Designing an antibody Fv against a DUF1876 domain protein

The chemical problem at this site is that greasy and charged side chains sit side by side. The target, a DUF1876 domain-containing protein from Actinomycetota, presents strands carrying valine, methionine and tryptophan among histidines, acids and arginines, with helical residues alongside. A binder has to cover the nonpolar groups without stripping water from charges it cannot pair.

Target sequence: MHSHPVWRLEVVFTEDDRTTRADVMLDIGEHHHHGWGRAKRDPDDLDMPVVGQEIAAARALIRLAHQLLGAAESEIEEIERQAVHIHE

Starting design: VH: EVQLVESGGGLVQPGGSLRLSCAASGFTFDNYYLTWVRQAPGKGLEWVSYILVIFNVPYYADSVKGRFTISRDNSKNTLYLQMNSLRAEDTAVYYCARFGLVPSERGNNVWGQGTLVTVSS VL: DIQMTQSPSSLSASVGDRVTITCQASQDVDDILNWYQQKPGKAPKLLIYDADSLATGVPSRFSGSGSGTDFTFTISSLQPEDIATYYCQQEDDYLWTFGQGTKVEIK

The predicted pose of the binder on its target:
Amino acid sequence: MHSHPVWRLEVVFTEDDRTTRADVMLDIGEHHHHGWGRAKRDPDDLDMPVVGQEIAAARALIRLAHQLLGAAESEIEEIERQAVHIHE
Amino acid sequence: EVQLVESGGGLVQPGGSLRLSCAASGFTFDNYYLTWVRQAPGKGLEWVSYILVIFNVPYYADSVKGRFTISRDNSKNTLYLQMNSLRAEDTAVYYCARFGLVPSERGNNVWGQGTLVTVSS
Amino acid sequence: DIQMTQSPSSLSASVGDRVTITCQASQDVDDILNWYQQKPGKAPKLLIYDADSLATGVPSRFSGSGSGTDFTFTISSLQPEDIATYYCQQEDDYLWTFGQGTKVEIK
Repeated sequence: MHSHPVWRLEVVFTEDDRTTRADVMLDIGEHHHHGWGRAKRDPDDLDMPVVGQEIAAARALIRLAHQLLGAAESEIEEIERQAVHIHE
Repeated sequence: EVQLVESGGGLVQPGGSLRLSCAASGFTFDNYYLTWVRQAPGKGLEWVSYILVIFNVPYYADSVKGRFTISRDNSKNTLYLQMNSLRAEDTAVYYCARFGLVPSERGNNVWGQGTLVTVSS
Repeated sequence: DIQMTQSPSSLSASVGDRVTITCQASQDVDDILNWYQQKPGKAPKLLIYDADSLATGVPSRFSGSGSGTDFTFTISSLQPEDIATYYCQQEDDYLWTFGQGTKVEIK
């Protein structure tokens, strides 16, 4: 049996004439991880909306990655606190 | 016309609970932050909580985390703040507000009139 | 939490004077920094969003500048109706924060 954990990310774009905003969500059980990013839209490059979406999404994913690292640090600190309590 | 109207404030004893409501009209809950901000008498503004509507994800100030719960009911176009384990330092006027995600909406954030919560023996 | 430090905490000036308020963030907040005016008993009113953009219907005597950690709010010619408390606010972080406020009075 080859069951692997799977995470699914949802990316939503909110756009106006001048800005693309990306919001990224990752749910792991009861934990919600969210990141966002923005990219400015150059009027001269209006025919290339994918580039703005790529930049905004990348920035959102970077924020999400930092949130994941922060959650992992908090979980590790809790394990260390519990271990110290047991030895006491 | 876009409007936010808070209700549910009042006098409550420490340790008590209270639920605030914010009735929205003139817009649907879409790509916005729906927000609670408070102001203690004679003090500055303090952000309390928001919910990012797209993902229904709440965030809380550390001062209220674990005691307050933000929620919404789209069928009633209403935002809520459930406040438990109230303390004297929670005494404030509570405002609800709508904040936009992109520049075309960020210049028109909308605030209610506020509702007073007093936590006193 | 990102700390927002406003200076000064209060000031008095004459009608027609140029008024400047500063706001310093403890961490980079890009340009996601707003300025509000609040009069007693009223909800805050947005004046400037995203550091330097004028909110709808706000007079052009109000302006903002800066990015990163250092921001400035200016009233080019103080009017009697500008008596209020002014707040900066960042929303670049997951947890939003306001400055402590600056009370502006007329001499």

H: and L: mark the binder's heavy and light chains, and target residues have no prefix. Numbering is sequential along each chain, not by an antibody scheme. Every structure here is computed, and every binding outcome is a prediction from it, not a measurement.

Step 1. When H:Tyr59Leu, L:Asp93Met and L:Tyr94Met are applied, binding should weaken sharply, so the starting design stays. L:Tyr94 hydrogen-bonds to the backbone of His34 and lies against His34, Trp36 and Gln67. Methionine, with neither ring nor hydroxyl, keeps only Gln67. The other two positions lose only glancing contacts, which makes L:Tyr94 the likeliest cause.

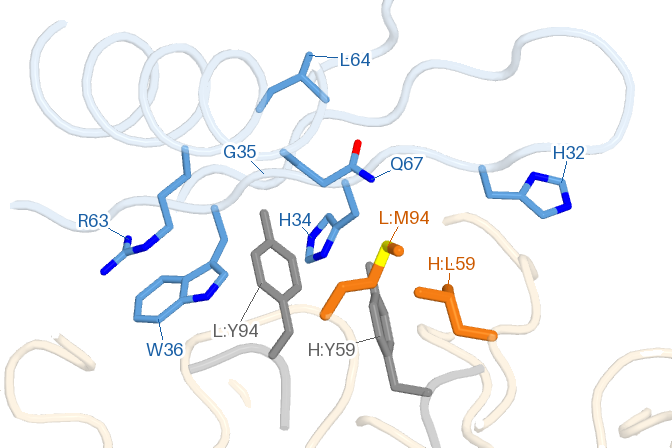
L:Tyr94Met and H:Tyr59Leu near His34, Trp36 and Gln67, with old side chains gray, new ones orange and target residues blue. These views use one predicted model apiece and draw its polar contacts as dashes; a bond that most other predictions lack is treated as absent in the text.

Step 2. The predicted call for H:Asn31Leu, H:Phe55Arg, L:Asp92Glu and L:Tyr94Ile is a large loss. The complex cannot be modelled reliably, so only the old contacts offer clues. H:Phe55 in CDR-H2 spreads across Glu10, Val12, Asp23, Val24, Met25 and His34. A charged, flexible arginine is probably a poor stand-in for that ring, and the L:Tyr94 hydroxyl is removed as well.

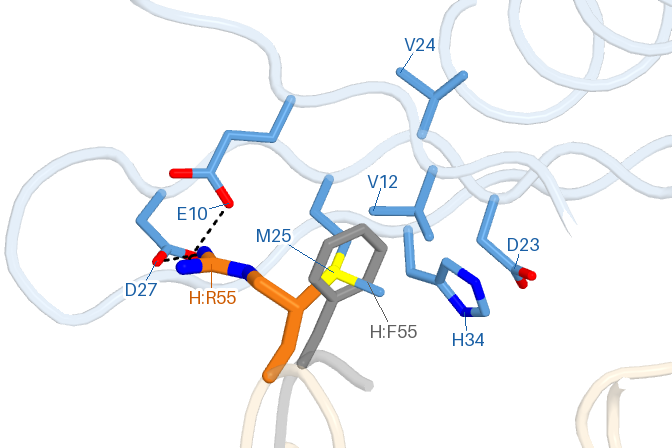
H:Phe55Arg beside Val12, Asp23, Met25 and His34.

Step 3. The variant with H:Val57Leu, L:Ile32Tyr, L:Glu91Ile and L:Asp93Ser is predicted to perform on par with the best design so far, and is not kept. The longer leucine reaches beyond Met25 to His32 and His34, while the tyrosine adds a hydrogen bond to its contact with Arg38. The other two positions hardly engage the target. The contacts do not explain why these additions bring no gain.

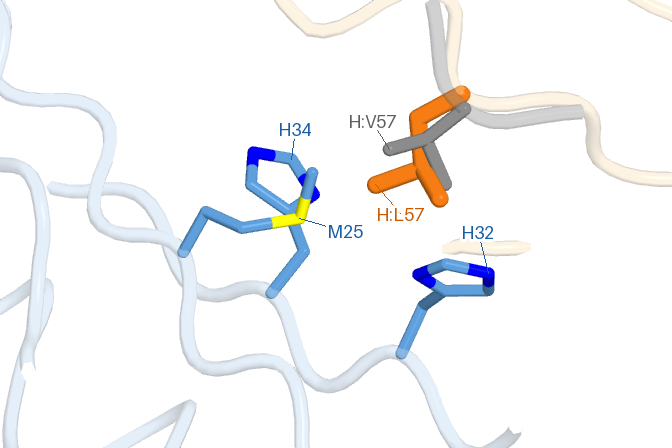
H:Val57Leu with Met25, His32 and His34.

Step 4. With H:Phe55Leu, H:Leu101Asp and L:Glu91Leu, binding should fall steeply. Leucine at H:55 holds Asp23, Met25 and His34 but gives up Glu10, Val12 and Val24. Aspartate at H:101 might seem a natural partner for Arg21, yet it only grazes the residue that leucine rested against. H:Tyr33 and H:Leu52 lose packing too, suggesting that the heavy chain's grip loosens broadly.

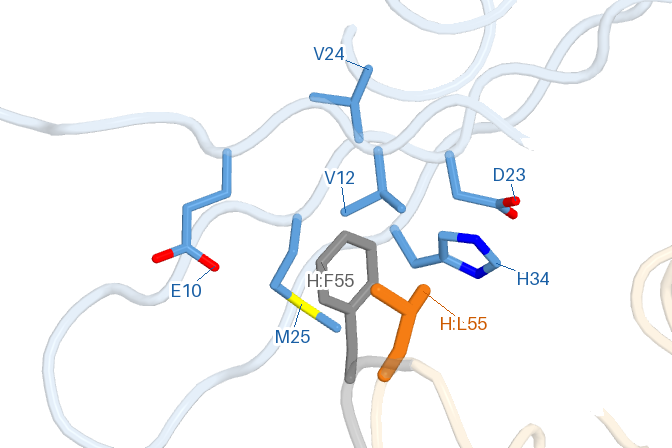
H:Phe55Leu among Glu10, Val12, Val24 and Met25.

Step 5. The computed verdict on H:Asn31Gly, H:Leu52Thr and H:Phe55Tyr is a heavy loss, with no trustworthy binding geometry. The first two substitutions shrink side chains that touched Thr14 and His34. Tyrosine keeps the ring at H:55 but brings a hydroxyl that needs a partner or water. Any of the three could be responsible.

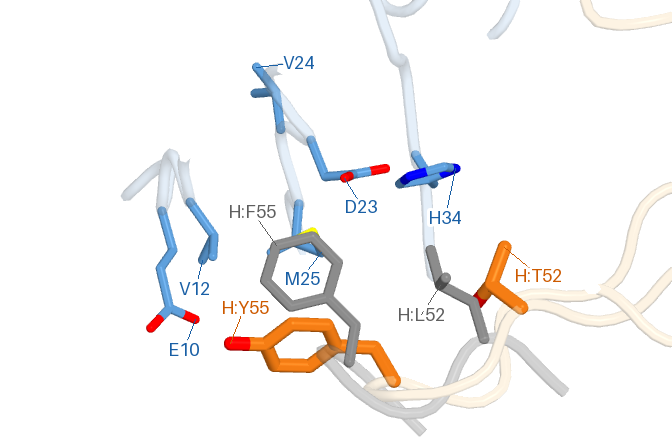
H:Phe55Tyr and H:Leu52Thr near Val12, Met25 and His34.

Step 6. Against the target, H:Ile54Asn, H:Phe55Lys, H:Val57Tyr and L:Tyr94Ile together are expected to do far worse than the best design so far. The model finds no dependable placement. The CDR-H2 side chains covering Val12 and Met25 all become more polar, plausibly dismantling a hydrophobic cluster, while isoleucine at L:94 cannot make the tyrosine's bond to His34.

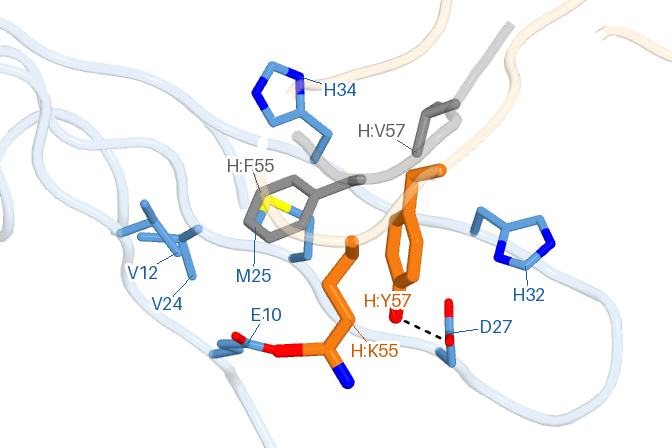
H:Phe55Lys and H:Val57Tyr near Val12, Met25, His32 and His34.

Step 7. When H:Val57Leu, H:Arg106Ala and L:Ile32Tyr are applied, binding should strengthen, and all three are carried forward. Leucine again spans Met25, His32 and His34, while the tyrosine now settles against Trp36. H:Ile54 gains Asp23, and H:Leu101 gains Thr14 and a backbone hydrogen bond to Arg38, though H:Asn31 eases off Thr14.

Neither residue at H:106 makes a lasting contact, but removing a positive charge may help on this arginine-bearing face. Step 3 shares the other two substitutions, yet it also changes L:91 and L:93, so the alanine's effect is not isolated.

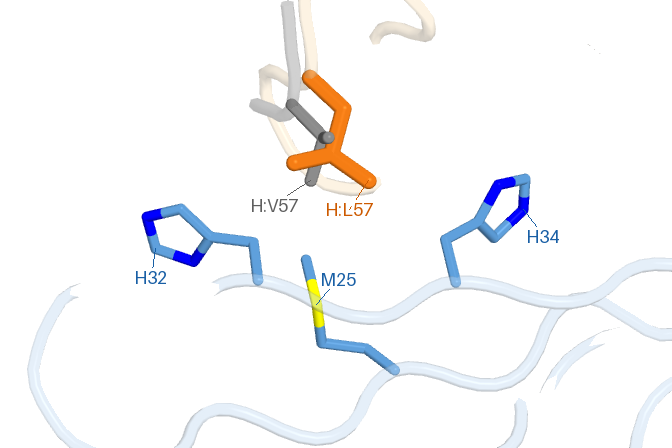
H:Val57Leu alongside Met25, His32 and His34.

Step 8. The predicted call for H:Asn31Asp, H:Glu105Leu and H:Gly107Lys is no change, and they are set aside. Aspartate firms up the faint contact with Thr14, while both CDR-H3 positions stay clear of the target. Elsewhere H:Val102 leaves Thr19 and L:Glu91 loses a salt bridge it had formed with Arg38, so gains and losses may cancel.

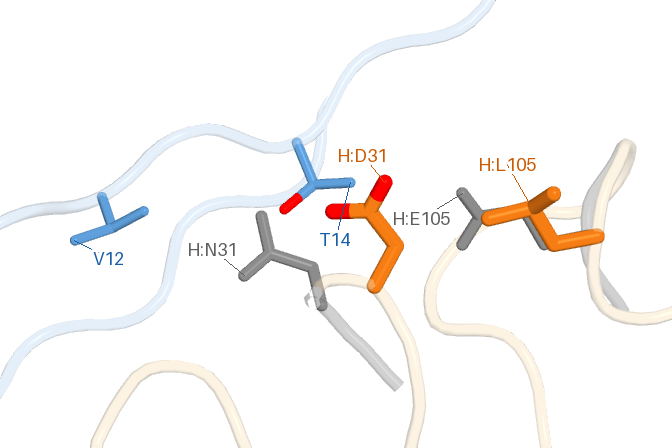
H:Asn31Asp and H:Glu105Leu, with Val12 and Thr14 drawn.

Step 9. The variant with H:Phe29Ser, H:Asn31Asp, H:Val53Leu and H:Tyr59Asp is predicted to outperform the best design so far, and all four are kept. Aspartate at H:31 rests on Thr14, as in step 8. H:29 and H:53 stay off the target, and H:59 actually gives up a hydrogen bond to His34. The contacts do not account for the gain, although loop shape or added negative charge might.

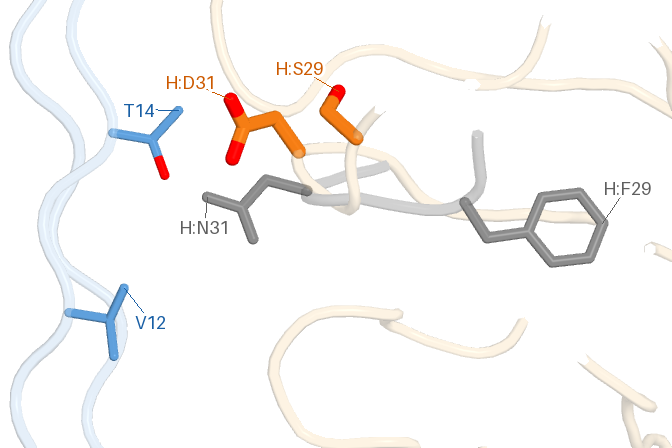
H:Asn31Asp and H:Phe29Ser, shown with Val12 and Thr14.

Step 10. With H:Asp31Gln, H:Phe55Met, H:Gly100Glu and H:Glu105Gln, binding should weaken. Glutamine at H:31 keeps Thr14, the new glutamate only brushes Arg38, and neutralizing H:105 removes a like-charge approach to Asp17. Methionine retains Asp23, Val24 and Met25 but loses Val12 and His34, suggesting that a flexible chain cannot match the ring's breadth.

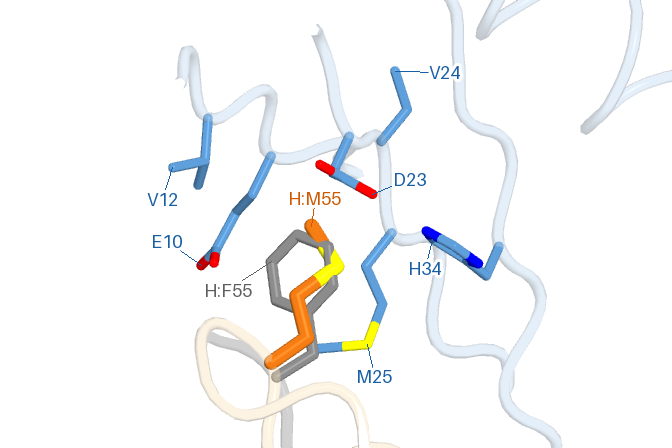
H:Phe55Met near Val12, Asp23, Met25 and His34.

Step 11. The modelled call for H:Asp59Tyr, H:Glu105Leu, H:Asn109Gln and L:Glu91Ile is a draw, so none is adopted. The restored tyrosine hydrogen-bonds to His34 and Gln67, and the charge near Asp17 goes. In exchange, L:91 loses its salt bridge to Arg38, and packing thins at Thr14, Thr19 and Trp36. H:109 stays out of contact.

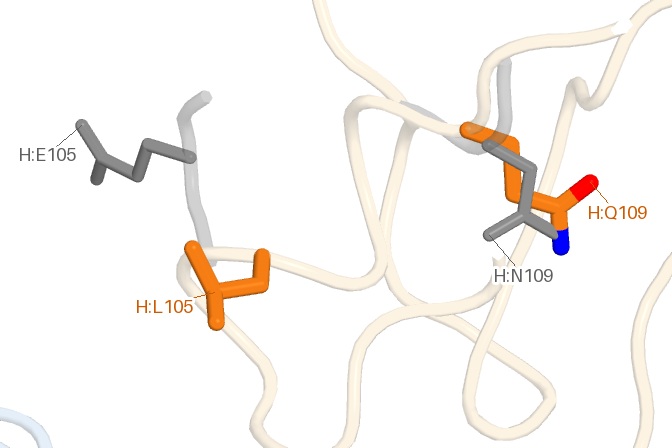
H:Glu105Leu and H:Asn109Gln, with the old binder laid onto the new pose and no target residue close enough to draw.

Step 12. Against the target, H:Gly100Leu, L:Asp31Gln and L:Tyr32Trp are expected to fare worse than the best design so far. Neutral glutamine forfeits the salt bridge to Lys40, though L:Asp50 picks one up. Tryptophan touches Arg38 and Lys40 but leaves Trp36, so the bigger ring shifts the coverage. Leucine at H:100 makes no contact and may restrict a loop that glycine left flexible.

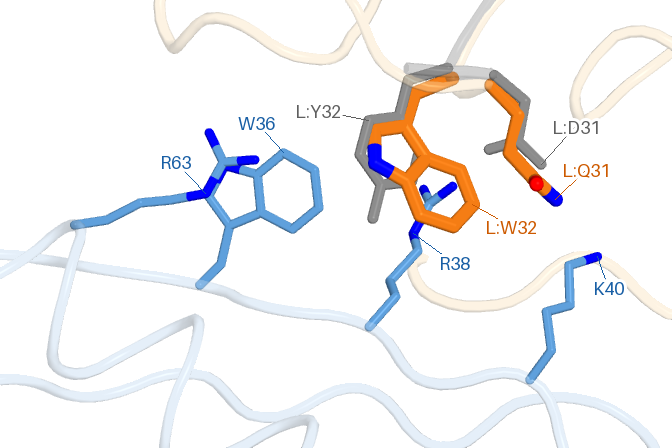
L:Tyr32Trp and L:Asp31Gln near Trp36, Arg38 and Lys40.

Step 13. When H:Leu57Asp, H:Gly100Asp, H:Val102Gly and L:Tyr32Val are applied, binding should weaken greatly. Aspartate at H:57 keeps Met25 but loses both histidines. Glycine at H:102 all but abandons Thr14, Asp16 and Thr19, and valine at L:32 no longer reaches Arg38. H:Asp100 finds no partner. Losing packing in three loops at once probably explains the size of the drop.

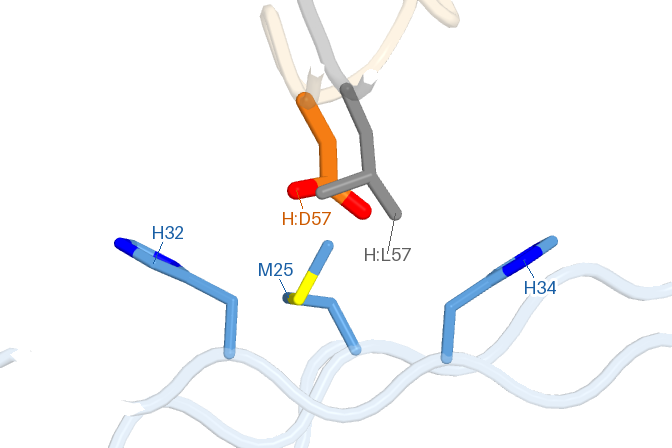
H:Leu57Asp beside Met25, His32 and His34.

Step 14. The predicted call for H:Leu57Ile, H:Pro103Ser and L:Tyr32Val is a loss. Isoleucine branches closer to the backbone than leucine and misses His32. Valine again holds Trp36 without Arg38, and L:Tyr94 slips off Trp36. Serine adds a hydrogen bond to Thr19 and the light chain's salt bridges reshuffle, but these apparently do not repay the lost packing.

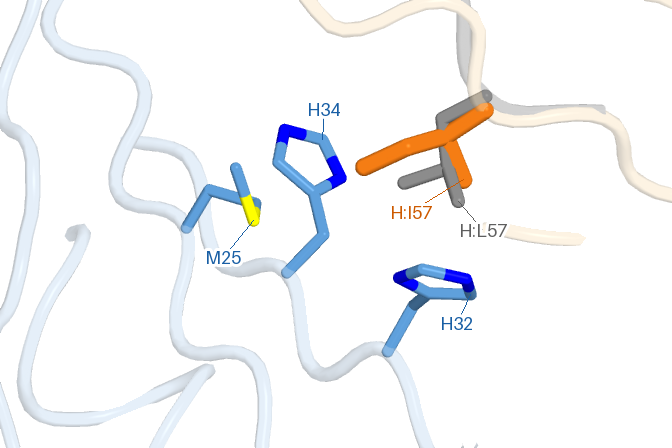
H:Leu57Ile against Met25, His32 and His34.

Step 15. The variant with L:Tyr32Leu, L:Tyr49Leu, L:Glu91Leu and L:Asp92Glu is computed to match the best design so far, which stays. Leucine at L:32 still covers Trp36 and Arg38, so a ring seems optional there. Glutamate at L:92 preserves the salt bridge to Arg63, though not the backbone hydrogen bond. L:91 loses its pairing with Arg38, and framework position L:49 a fleeting touch on Arg18, at no evident net cost.

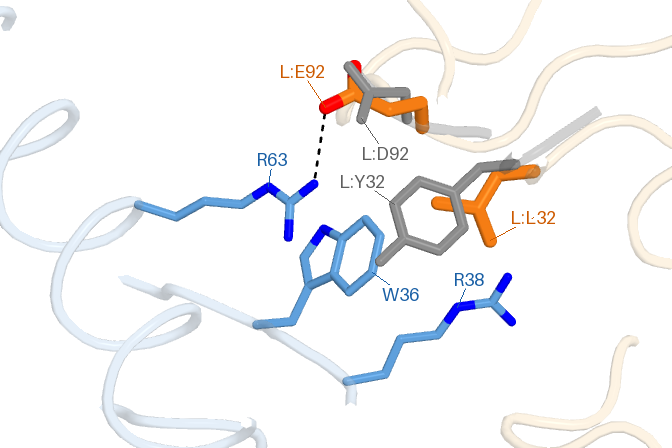
L:Tyr32Leu and L:Asp92Glu with Trp36, Arg38 and Arg63.

Step 16. With H:Pro103Ser, H:Glu105Leu, L:Tyr32Glu and L:Glu91Thr, binding should hold about level, and the substitutions are not kept. Glutamate at L:32 leans on Trp36 and forms a salt bridge with Arg38, perhaps replacing the one L:91 gives up. Serine hydrogen-bonds to Thr19 again, which hints that it is not the culprit in step 14.

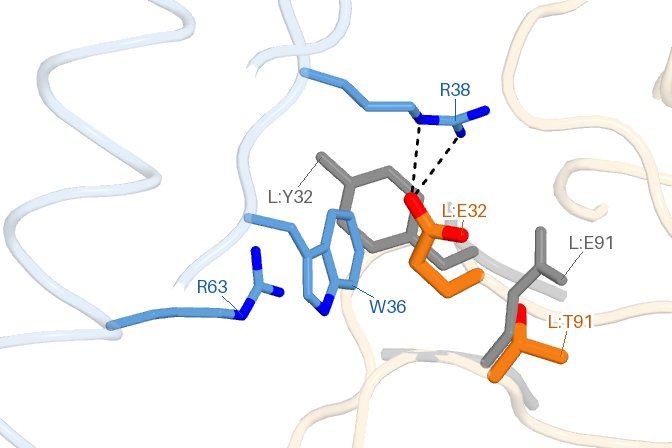
L:Tyr32Glu and L:Glu91Thr near Trp36, Arg38 and Arg63.

The best design overall comes from step 9. It carries H:Phe29Ser, H:Asn31Asp, H:Val53Leu, H:Val57Leu, H:Tyr59Asp, H:Arg106Ala and L:Ile32Tyr, and is predicted to bind better than the start, through a confidently modelled interface.

Final design: VH: EVQLVESGGGLVQPGGSLRLSCAASGFTSDDYYLTWVRQAPGKGLEWVSYILLIFNLPDYADSVKGRFTISRDNSKNTLYLQMNSLRAEDTAVYYCARFGLVPSEAGNNVWGQGTLVTVSS VL: DIQMTQSPSSLSASVGDRVTITCQASQDVDDYLNWYQQKPGKAPKLLIYDADSLATGVPSRFSGSGSGTDFTFTISSLQPEDIATYYCQQEDDYLWTFGQGTKVEIK

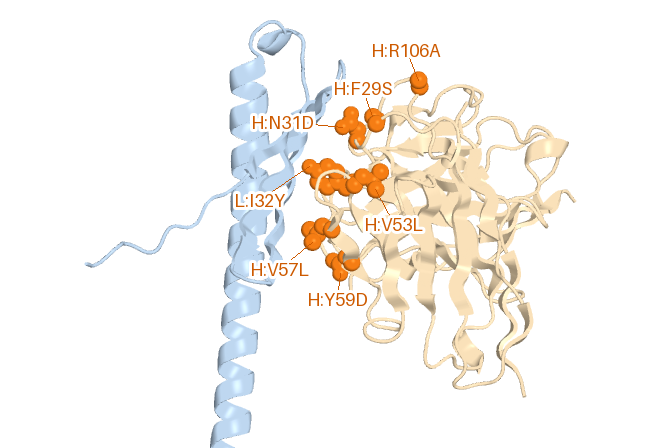
The whole final complex, with the target pale blue, the binder pale orange and side chains that differ from the start as orange spheres.

Every step changes several residues, so what this target wants is inferred from patterns. The predictions favor a hydrophobic CDR-H2, with phenylalanine at H:55 over Val12, Val24, Met25 and His34, flanked by H:Leu52, H:Ile54 and a leucine at H:57 that reaches His32. They also favor tyrosine at L:94 for its hydrogen bond to the His34 backbone, and nonpolar H:Leu101 and H:Val102 along Thr14, Thr19 and Arg21, with H:Tyr33 bonding to Arg21.

On the basic side, the models favor light-chain acids facing Arg38, Lys40 and Arg63, although the one at L:91 looks dispensable. L:32 appears to suit a side chain that engages both Trp36 and Arg38, whether tyrosine, leucine or glutamate. The changes to avoid are replacing H:Phe55, L:Tyr94 or H:Gly100, putting aspartate at H:57 or H:101, and trimming H:102 to glycine or L:32 to valine, since every variant that does so is predicted to bind worse.